The target is the molybdopterin synthase sulfur carrier subunit from unclassified Alphaproteobacteria.

Target sequence: MVKILYFSWVRDKINKEQEDIFLPKNILTVKDLCQWLVKNNSSYATIFKNTKLIKVAINQEYASFNDLIKDTDEIAFFPPVTGG

Starting nanobody, numbered sequentially along the chain: QVQLQESGGGLVQAGGSLRLSCVASGRSISTDMMVWFRQAPGKERKFVAAIEGTRTIYAESVKGRFTISRDNAKNTVHLQMNSLKPEDTAVYYCHSYDYRADIHYWGKGTQVTVSS

Predicted structure:
Amino acid sequence: MVKILYFSWVRDKINKEQEDIFLPKNILTVKDLCQWLVKNNSSYATIFKNTKLIKVAINQEYASFNDLIKDTDEIAFFPPVTGG
Amino acid sequence: QVQLQESGGGLVQAGGSLRLSCVASGRSISTDMMVWFRQAPGKERKFVAAIEGTRTIYAESVKGRFTISRDNAKNTVHLQMNSLKPEDTAVYYCHSYDYRADIHYWGKGTQVTVSS
Repeated sequence: MVKILYFSWVRDKINKEQEDIFLPKNILTVKDLCQWLVKNNSSYATIFKNTKLIKVAINQEYASFNDLIKDTDEIAFFPPVTGG
Repeated sequence: QVQLQESGGGLVQAGGSLRLSCVASGRSISTDMMVWFRQAPGKERKFVAAIEGTRTIYAESVKGRFTISRDNAKNTVHLQMNSLKPEDTAVYYCHSYDYRADIHYWGKGTQVTVSS
């Protein structure tokens, strides 16, 4: 199962710190996962409908939404960190 | 008034270590996502590491060498930098985001210079 972590205001909007998800075989990238989450629970749409609003890390390492994921990965979603 | 103050920078030889500190005053940072950035001369500011609670994220270039940590009793975030390389030479900035107030806080930065 994939573990998803939610940081900062993302945590507040999802109302979870983390969750474990069984990763369907047709889900290959972070972007695929985000689209699947929205389909399965519309409350995720505010956050995941437009991924330009958030950043992602895979296994504690800064990553891209186009990166491949595995069912053993830890995936973190957090706010964009801007210079002021 | 909220302030972030970095310290611990300096000149060090490649392979060496430094420990940066960021002390916050004016509010508790215990629940914030705290971030270290760095900016090399002539380059854009780059993400280094983040911490929220006990959960951490690292840039690929520093993972395994740098460790971010927090000391809530001292309202402080640290960046332990090991196996330093000349490429790590930069001004390092501490950042906090108060998302409830929508306010970003920045320190003035601390210079790290790694010589070969």

All structures here are computed, and every effect on binding is an estimate that no experiment has checked.

Problem. What happens when the binder's tyrosine 99, in CDR3, changes to phenylalanine?

Solution. The substitution is predicted to be damaging. The ring still rests against the target's Ser8, Trp9 and Asp12, but the hydrogen bonds to Arg11 and Asp12 disappear, suggesting that the hydroxyl matters.

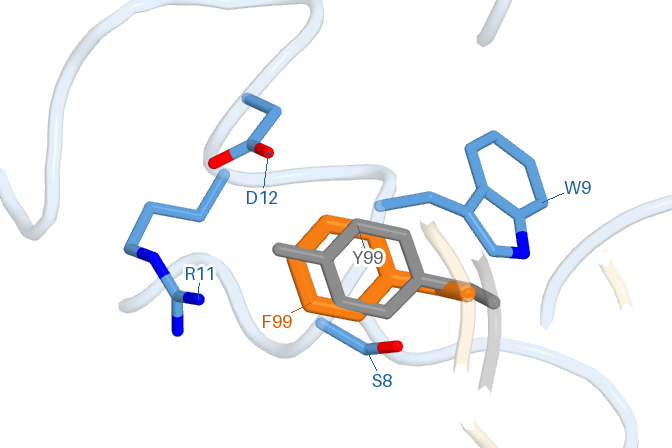
Tyrosine 99 to phenylalanine beside Ser8, Trp9, Arg11 and Asp12, with the old side chain gray, the new one orange and target residues blue. The close-ups each come from a single predicted structure, whose polar contacts are dashed; the text goes by what most predictions agree on, which may be fewer bonds.

Problem. How does binder tyrosine 99 to tryptophan fare?

Solution. This is a predicted loss. Tryptophan keeps the target's Trp9 contact and Asp12 hydrogen bond, but gives up Ser8 and Arg11, perhaps because its shape places the donor differently.

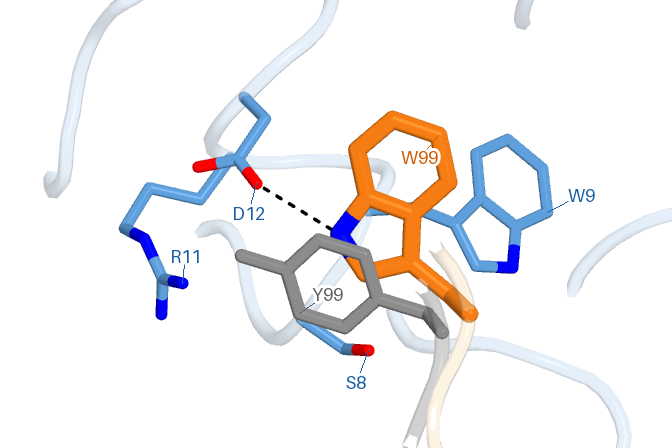
Tyrosine 99 to tryptophan near target Ser8, Trp9, Arg11 and Asp12.

Problem. And binder tyrosine 99 to serine?

Solution. Serine is expected to reduce affinity. It touches only the target's Trp9, so a hydroxyl apparently needs the ring's reach. Tyr99 stays.

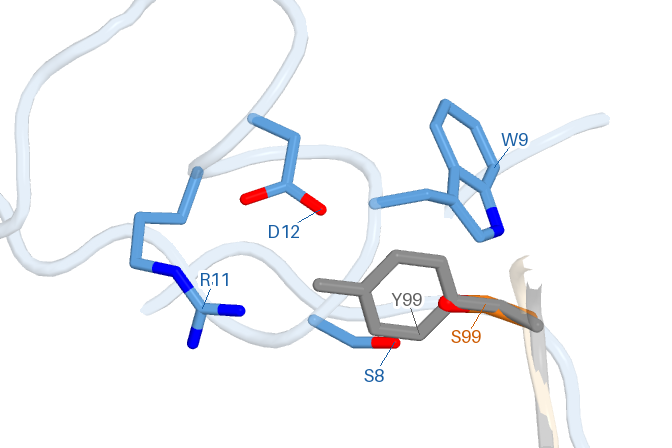
Tyrosine 99 to serine near target Ser8, Trp9, Arg11 and Asp12.

Problem. In the binder's CDR2, what does glycine 53 to arginine do?

Solution. It is predicted to be advantageous. Glycine had no lasting contact, whereas arginine forms a salt bridge with the target's Glu17, which seems to outweigh repulsion from the target's nearby Arg11. This becomes the best design so far.

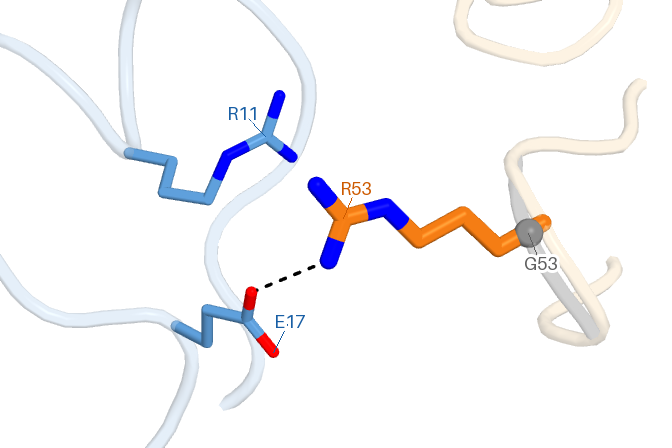
Glycine 53 to arginine with target Arg11 and Glu17.

Problem. What follows from changing the binder's CDR2 tyrosine 58 to threonine?

Solution. A large predicted loss follows. The backbone hydrogen bonds to the target's Gln60 and Tyr62 persist, so the contacts do not explain it.

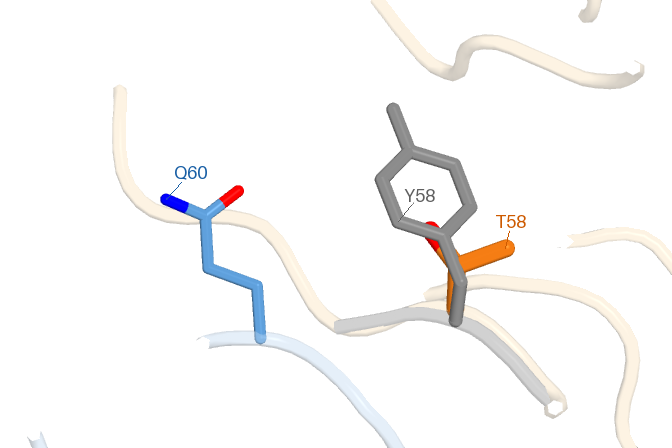
Tyrosine 58 to threonine beside target Gln60.

Problem. How does binder tyrosine 58 to histidine compare with the best design so far?

Solution. It is predicted to be severely damaging. The same backbone bonds remain, while the binder's Trp106 loses the target's Gly83. Tyrosine may help support the binder's own structure here.

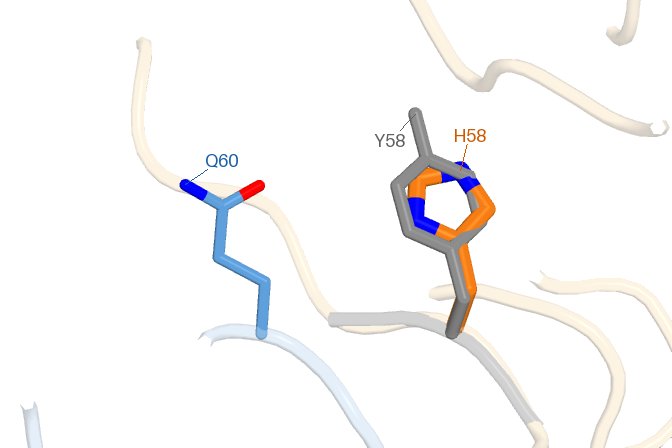
Tyrosine 58 to histidine beside target Gln60.

Problem. What comes of the binder's CDR2 isoleucine 57 to leucine?

Solution. The candidate is expected to reduce affinity sharply. Leucine retains the target's Phe7 and Phe78 but trades Ala57 for Gln60. This hydrophobic patch appears sensitive to where the side chain branches.

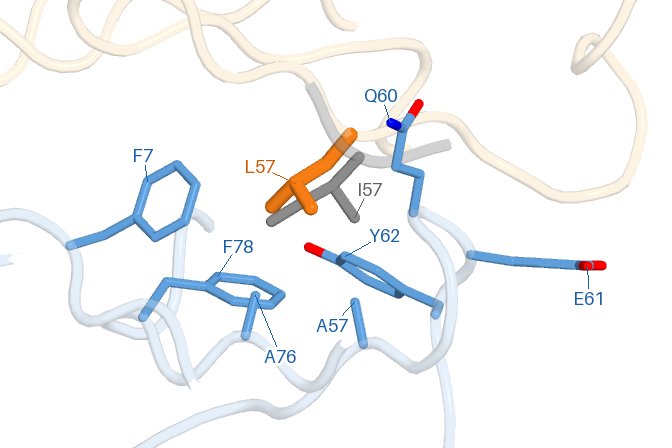
Isoleucine 57 to leucine among target Phe7, Ala57, Gln60 and Phe78.

Problem. In the binder's CDR3, how does tyrosine 97 to arginine fare?

Solution. It is a predicted loss. Tyrosine lay against the target's Trp9, whereas arginine only grazes Trp9, Pro79 and Pro80, and binder Tyr99 loses target Ser8. A ring probably suits this nonpolar surface better.

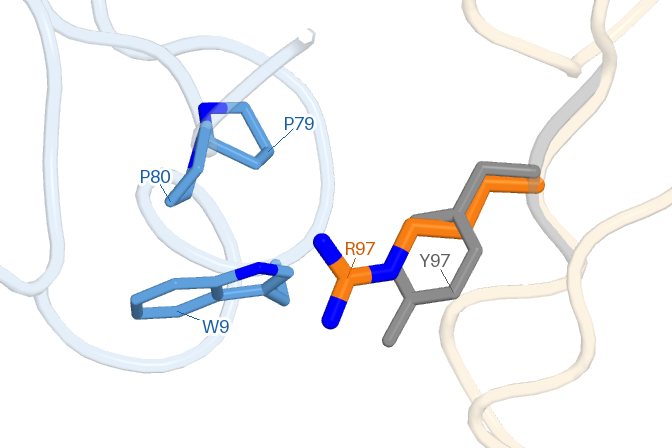
Tyrosine 97 to arginine near target Trp9, Pro79 and Pro80.

Problem. What if the binder's CDR2 takes glutamate 52 to aspartate together with tyrosine 58 to phenylalanine?

Solution. The pair is predicted to be tolerated, with little net change. Aspartate keeps the target's Phe7 contact and Arg11 salt bridge but drops the bond to Ser8's backbone. Phe58 preserves its backbone bonds, and binder Arg53 now leans on target Arg11. Neither substitution is carried forward.

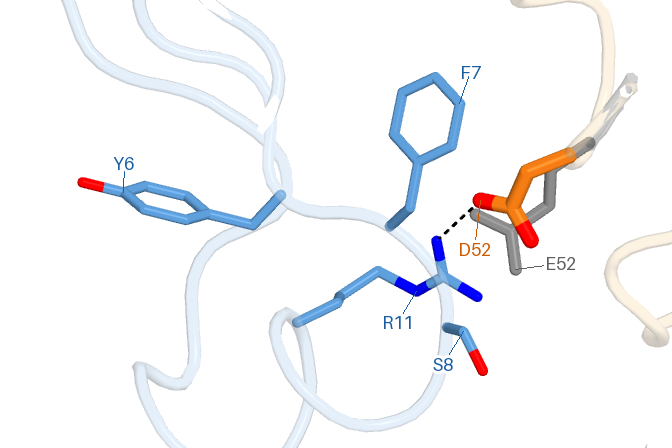
Glutamate 52 to aspartate near target Phe7, Ser8 and Arg11.

Problem. What about arginine 55 to leucine with threonine 56 to lysine, both in the binder's CDR2?

Solution. Together they are predicted to be damaging. Leucine keeps the target's Phe7 but loses Leu5 and arginine's hydrogen bonds to the Tyr6 and Glu17 backbones. Lysine, like threonine, only brushes target Gln60. Binder Ile57 also loses target Phe7. The missing bonds are a plausible cause, though neither substitution is tested alone.

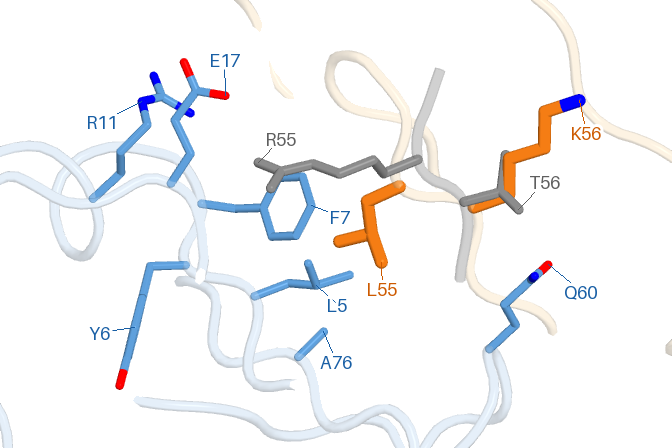
Arginine 55 to leucine and threonine 56 to lysine near target Leu5, Tyr6, Phe7, Glu17 and Gln60.

Problem. What does binder glutamate 52 to glycine do?

Solution. It brings a large predicted loss, and the complex cannot be modeled reliably. Glutamate touched the target's Phe7, bonded to Ser8's backbone and paired with Arg11, so it may be an anchor.

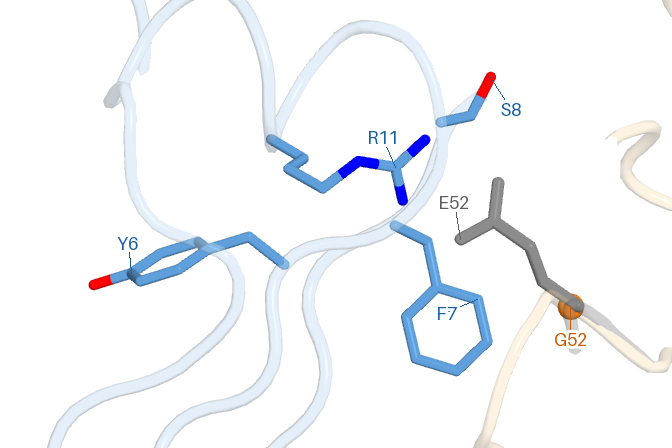
Glutamate 52 to glycine, laid onto the earlier design's pose, near target Phe7, Ser8 and Arg11.

Problem. How does binder threonine 56 to proline turn out?

Solution. Proline is expected to enhance affinity. It settles against the target's Gln60, which threonine only skimmed, although binder Arg55 loses target Leu5. Its ring may also stiffen CDR2 in a useful shape. Pro56 joins Arg53 in the best design so far.

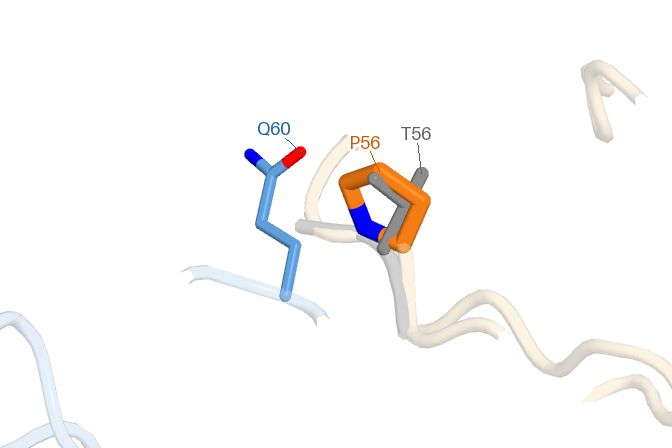
Threonine 56 to proline beside target Gln60.

Problem. What is the effect of binder isoleucine 57 to tryptophan?

Solution. It is predicted to be strongly damaging. Tryptophan keeps the target's Phe7, Ala57 and Phe78 and adds Gln60, but binder Arg55 loses its bond to the target's Tyr6 backbone and bonds to Gln18. The bulk may displace the loop.

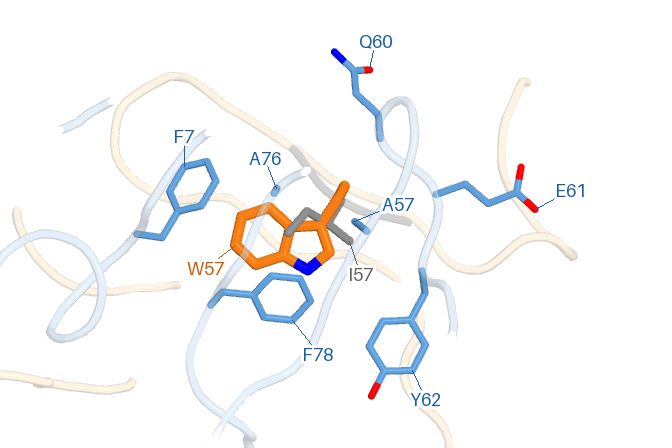
Isoleucine 57 to tryptophan among target Phe7, Ala57, Gln60 and Phe78.

Problem. What happens when the binder combines serine 28 to threonine, in CDR1, with glutamate 52 to aspartate?

Solution. The result is a predicted gain. Neither residue at position 28 engages the target consistently. Aspartate has less contact with the target's Ser8 but keeps the bond to its backbone, along with Phe7 and the Arg11 salt bridge. Binder Arg55 regains target Leu5, and binder Ile57 reaches target Gln60. Credit cannot be divided, and both substitutions enter the best design so far.

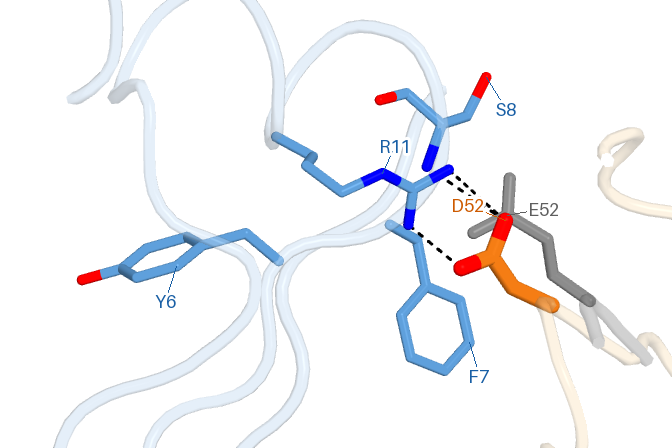
Glutamate 52 to aspartate beside target Phe7, Ser8 and Arg11.

Problem. How do aspartate 52 to isoleucine and alanine 59 to leucine fare together in the binder's CDR2?

Solution. They are expected to reduce affinity greatly. Isoleucine touches the target's Phe7 and Phe78 but forfeits the Ser8 bond and Arg11 salt bridge. Leucine, like alanine, hardly meets target Tyr62, and binder Arg55 loses its bond to target Tyr6. Removing the acid is a likely cause, though it is not isolated here.

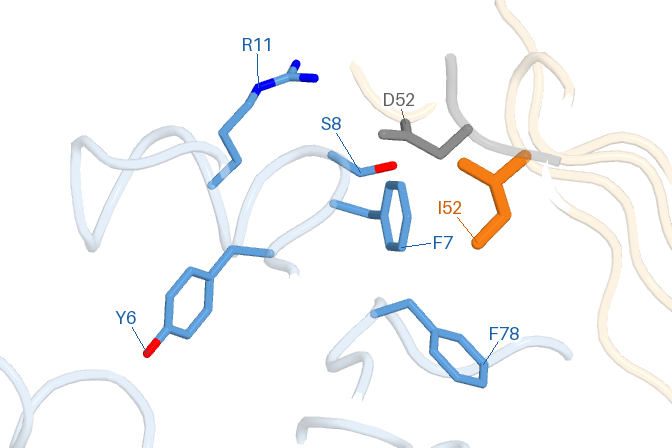
Aspartate 52 to isoleucine near target Phe7, Ser8, Arg11 and Phe78.

Problem. What does binder tyrosine 58 to arginine bring?

Solution. It brings a predicted loss. The backbone bonds to the target's Gln60 and Tyr62 survive, while binder Lys63 slips off Gln60. The contacts say little, but the variants here collectively suggest a preference for a six-membered aromatic ring.

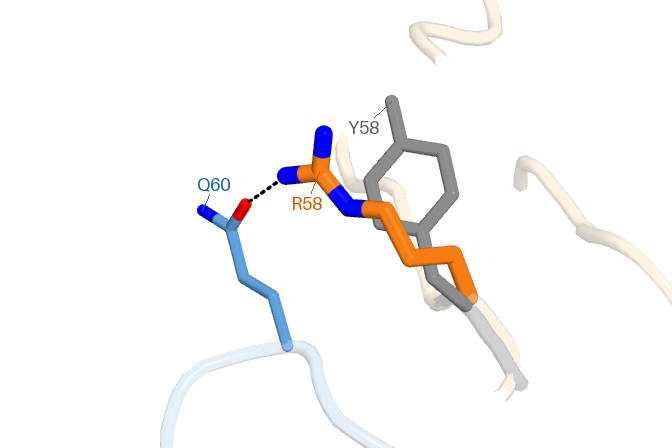
Tyrosine 58 to arginine beside target Gln60.

Problem. How does the binder respond to isoleucine 57 to threonine?

Solution. The substitution is predicted to be severely damaging, and no dependable binding pose emerges. Isoleucine met the target's Phe7, Ala57, Gln60 and Phe78. Threonine branches similarly but is smaller and polar, so the patch seems to need both shape and hydrophobicity.

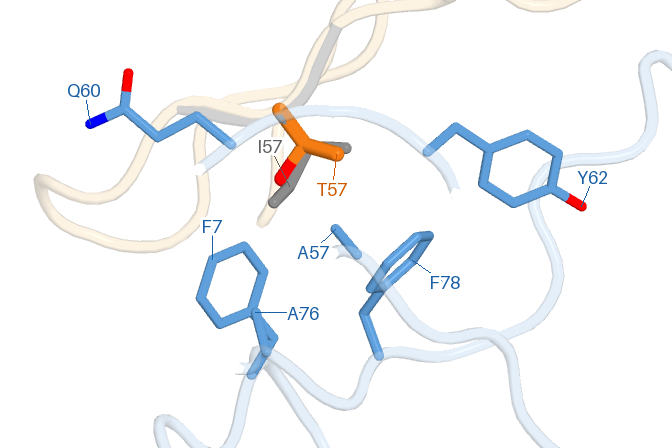
Isoleucine 57 to threonine, laid onto the earlier design's pose, among target Phe7, Ala57, Gln60 and Phe78.

Problem. What results from the binder's methionine 33 to tryptophan, in CDR1, with arginine 100 to aspartate, in CDR3?

Solution. This candidate is a large predicted loss. Tryptophan adds the target's Ser8 and Phe78 to methionine's Phe7 and Pro79, but aspartate abandons arginine's salt bridge with target Asp12. Binder Phe37 also loses target Thr82. Crowding, charge reversal or both could be responsible.

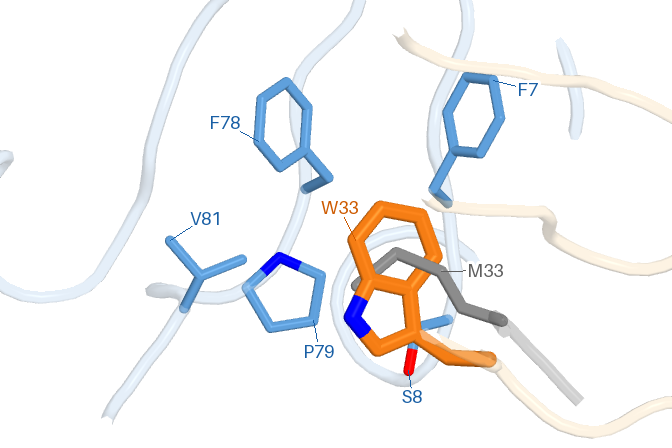
Methionine 33 to tryptophan near target Phe7, Ser8, Phe78 and Pro79.

The best design overall carries serine 28 to threonine, glutamate 52 to aspartate, glycine 53 to arginine and threonine 56 to proline. It has a confidently modeled interface and a large predicted gain over the start.

Final sequence: QVQLQESGGGLVQAGGSLRLSCVASGRTISTDMMVWFRQAPGKERKFVAAIDRTRPIYAESVKGRFTISRDNAKNTVHLQMNSLKPEDTAVYYCHSYDYRADIHYWGKGTQVTVSS

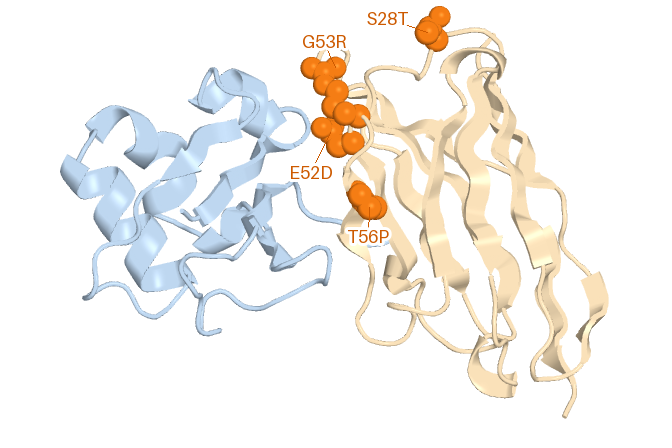
The final complex, with the target pale blue, the binder pale orange and side chains that differ from the start as orange spheres.

The predictions favor a binder whose CDR2 fits closely around the target's Phe7 and Phe78. That means isoleucine at 57, an acid at 52 facing target Arg11, arginine at 53 for target Glu17, and proline at 56 against target Gln60. Position 58 pairs with the target's backbone and favors tyrosine, or possibly phenylalanine. In CDR3, tyrosines at 97 and 99 suit the target's Trp9, with Tyr99 also bonding to Asp12. Binder Met33, Arg55 and Arg100 look worth keeping, though each is changed only in a pair.

The predictions disfavor removing the acid at 52, changing the size or branching at 57, placing threonine, histidine or arginine at 58, and replacing the tyrosines at 97 and 99. Touching more of the target does not by itself bring a predicted gain.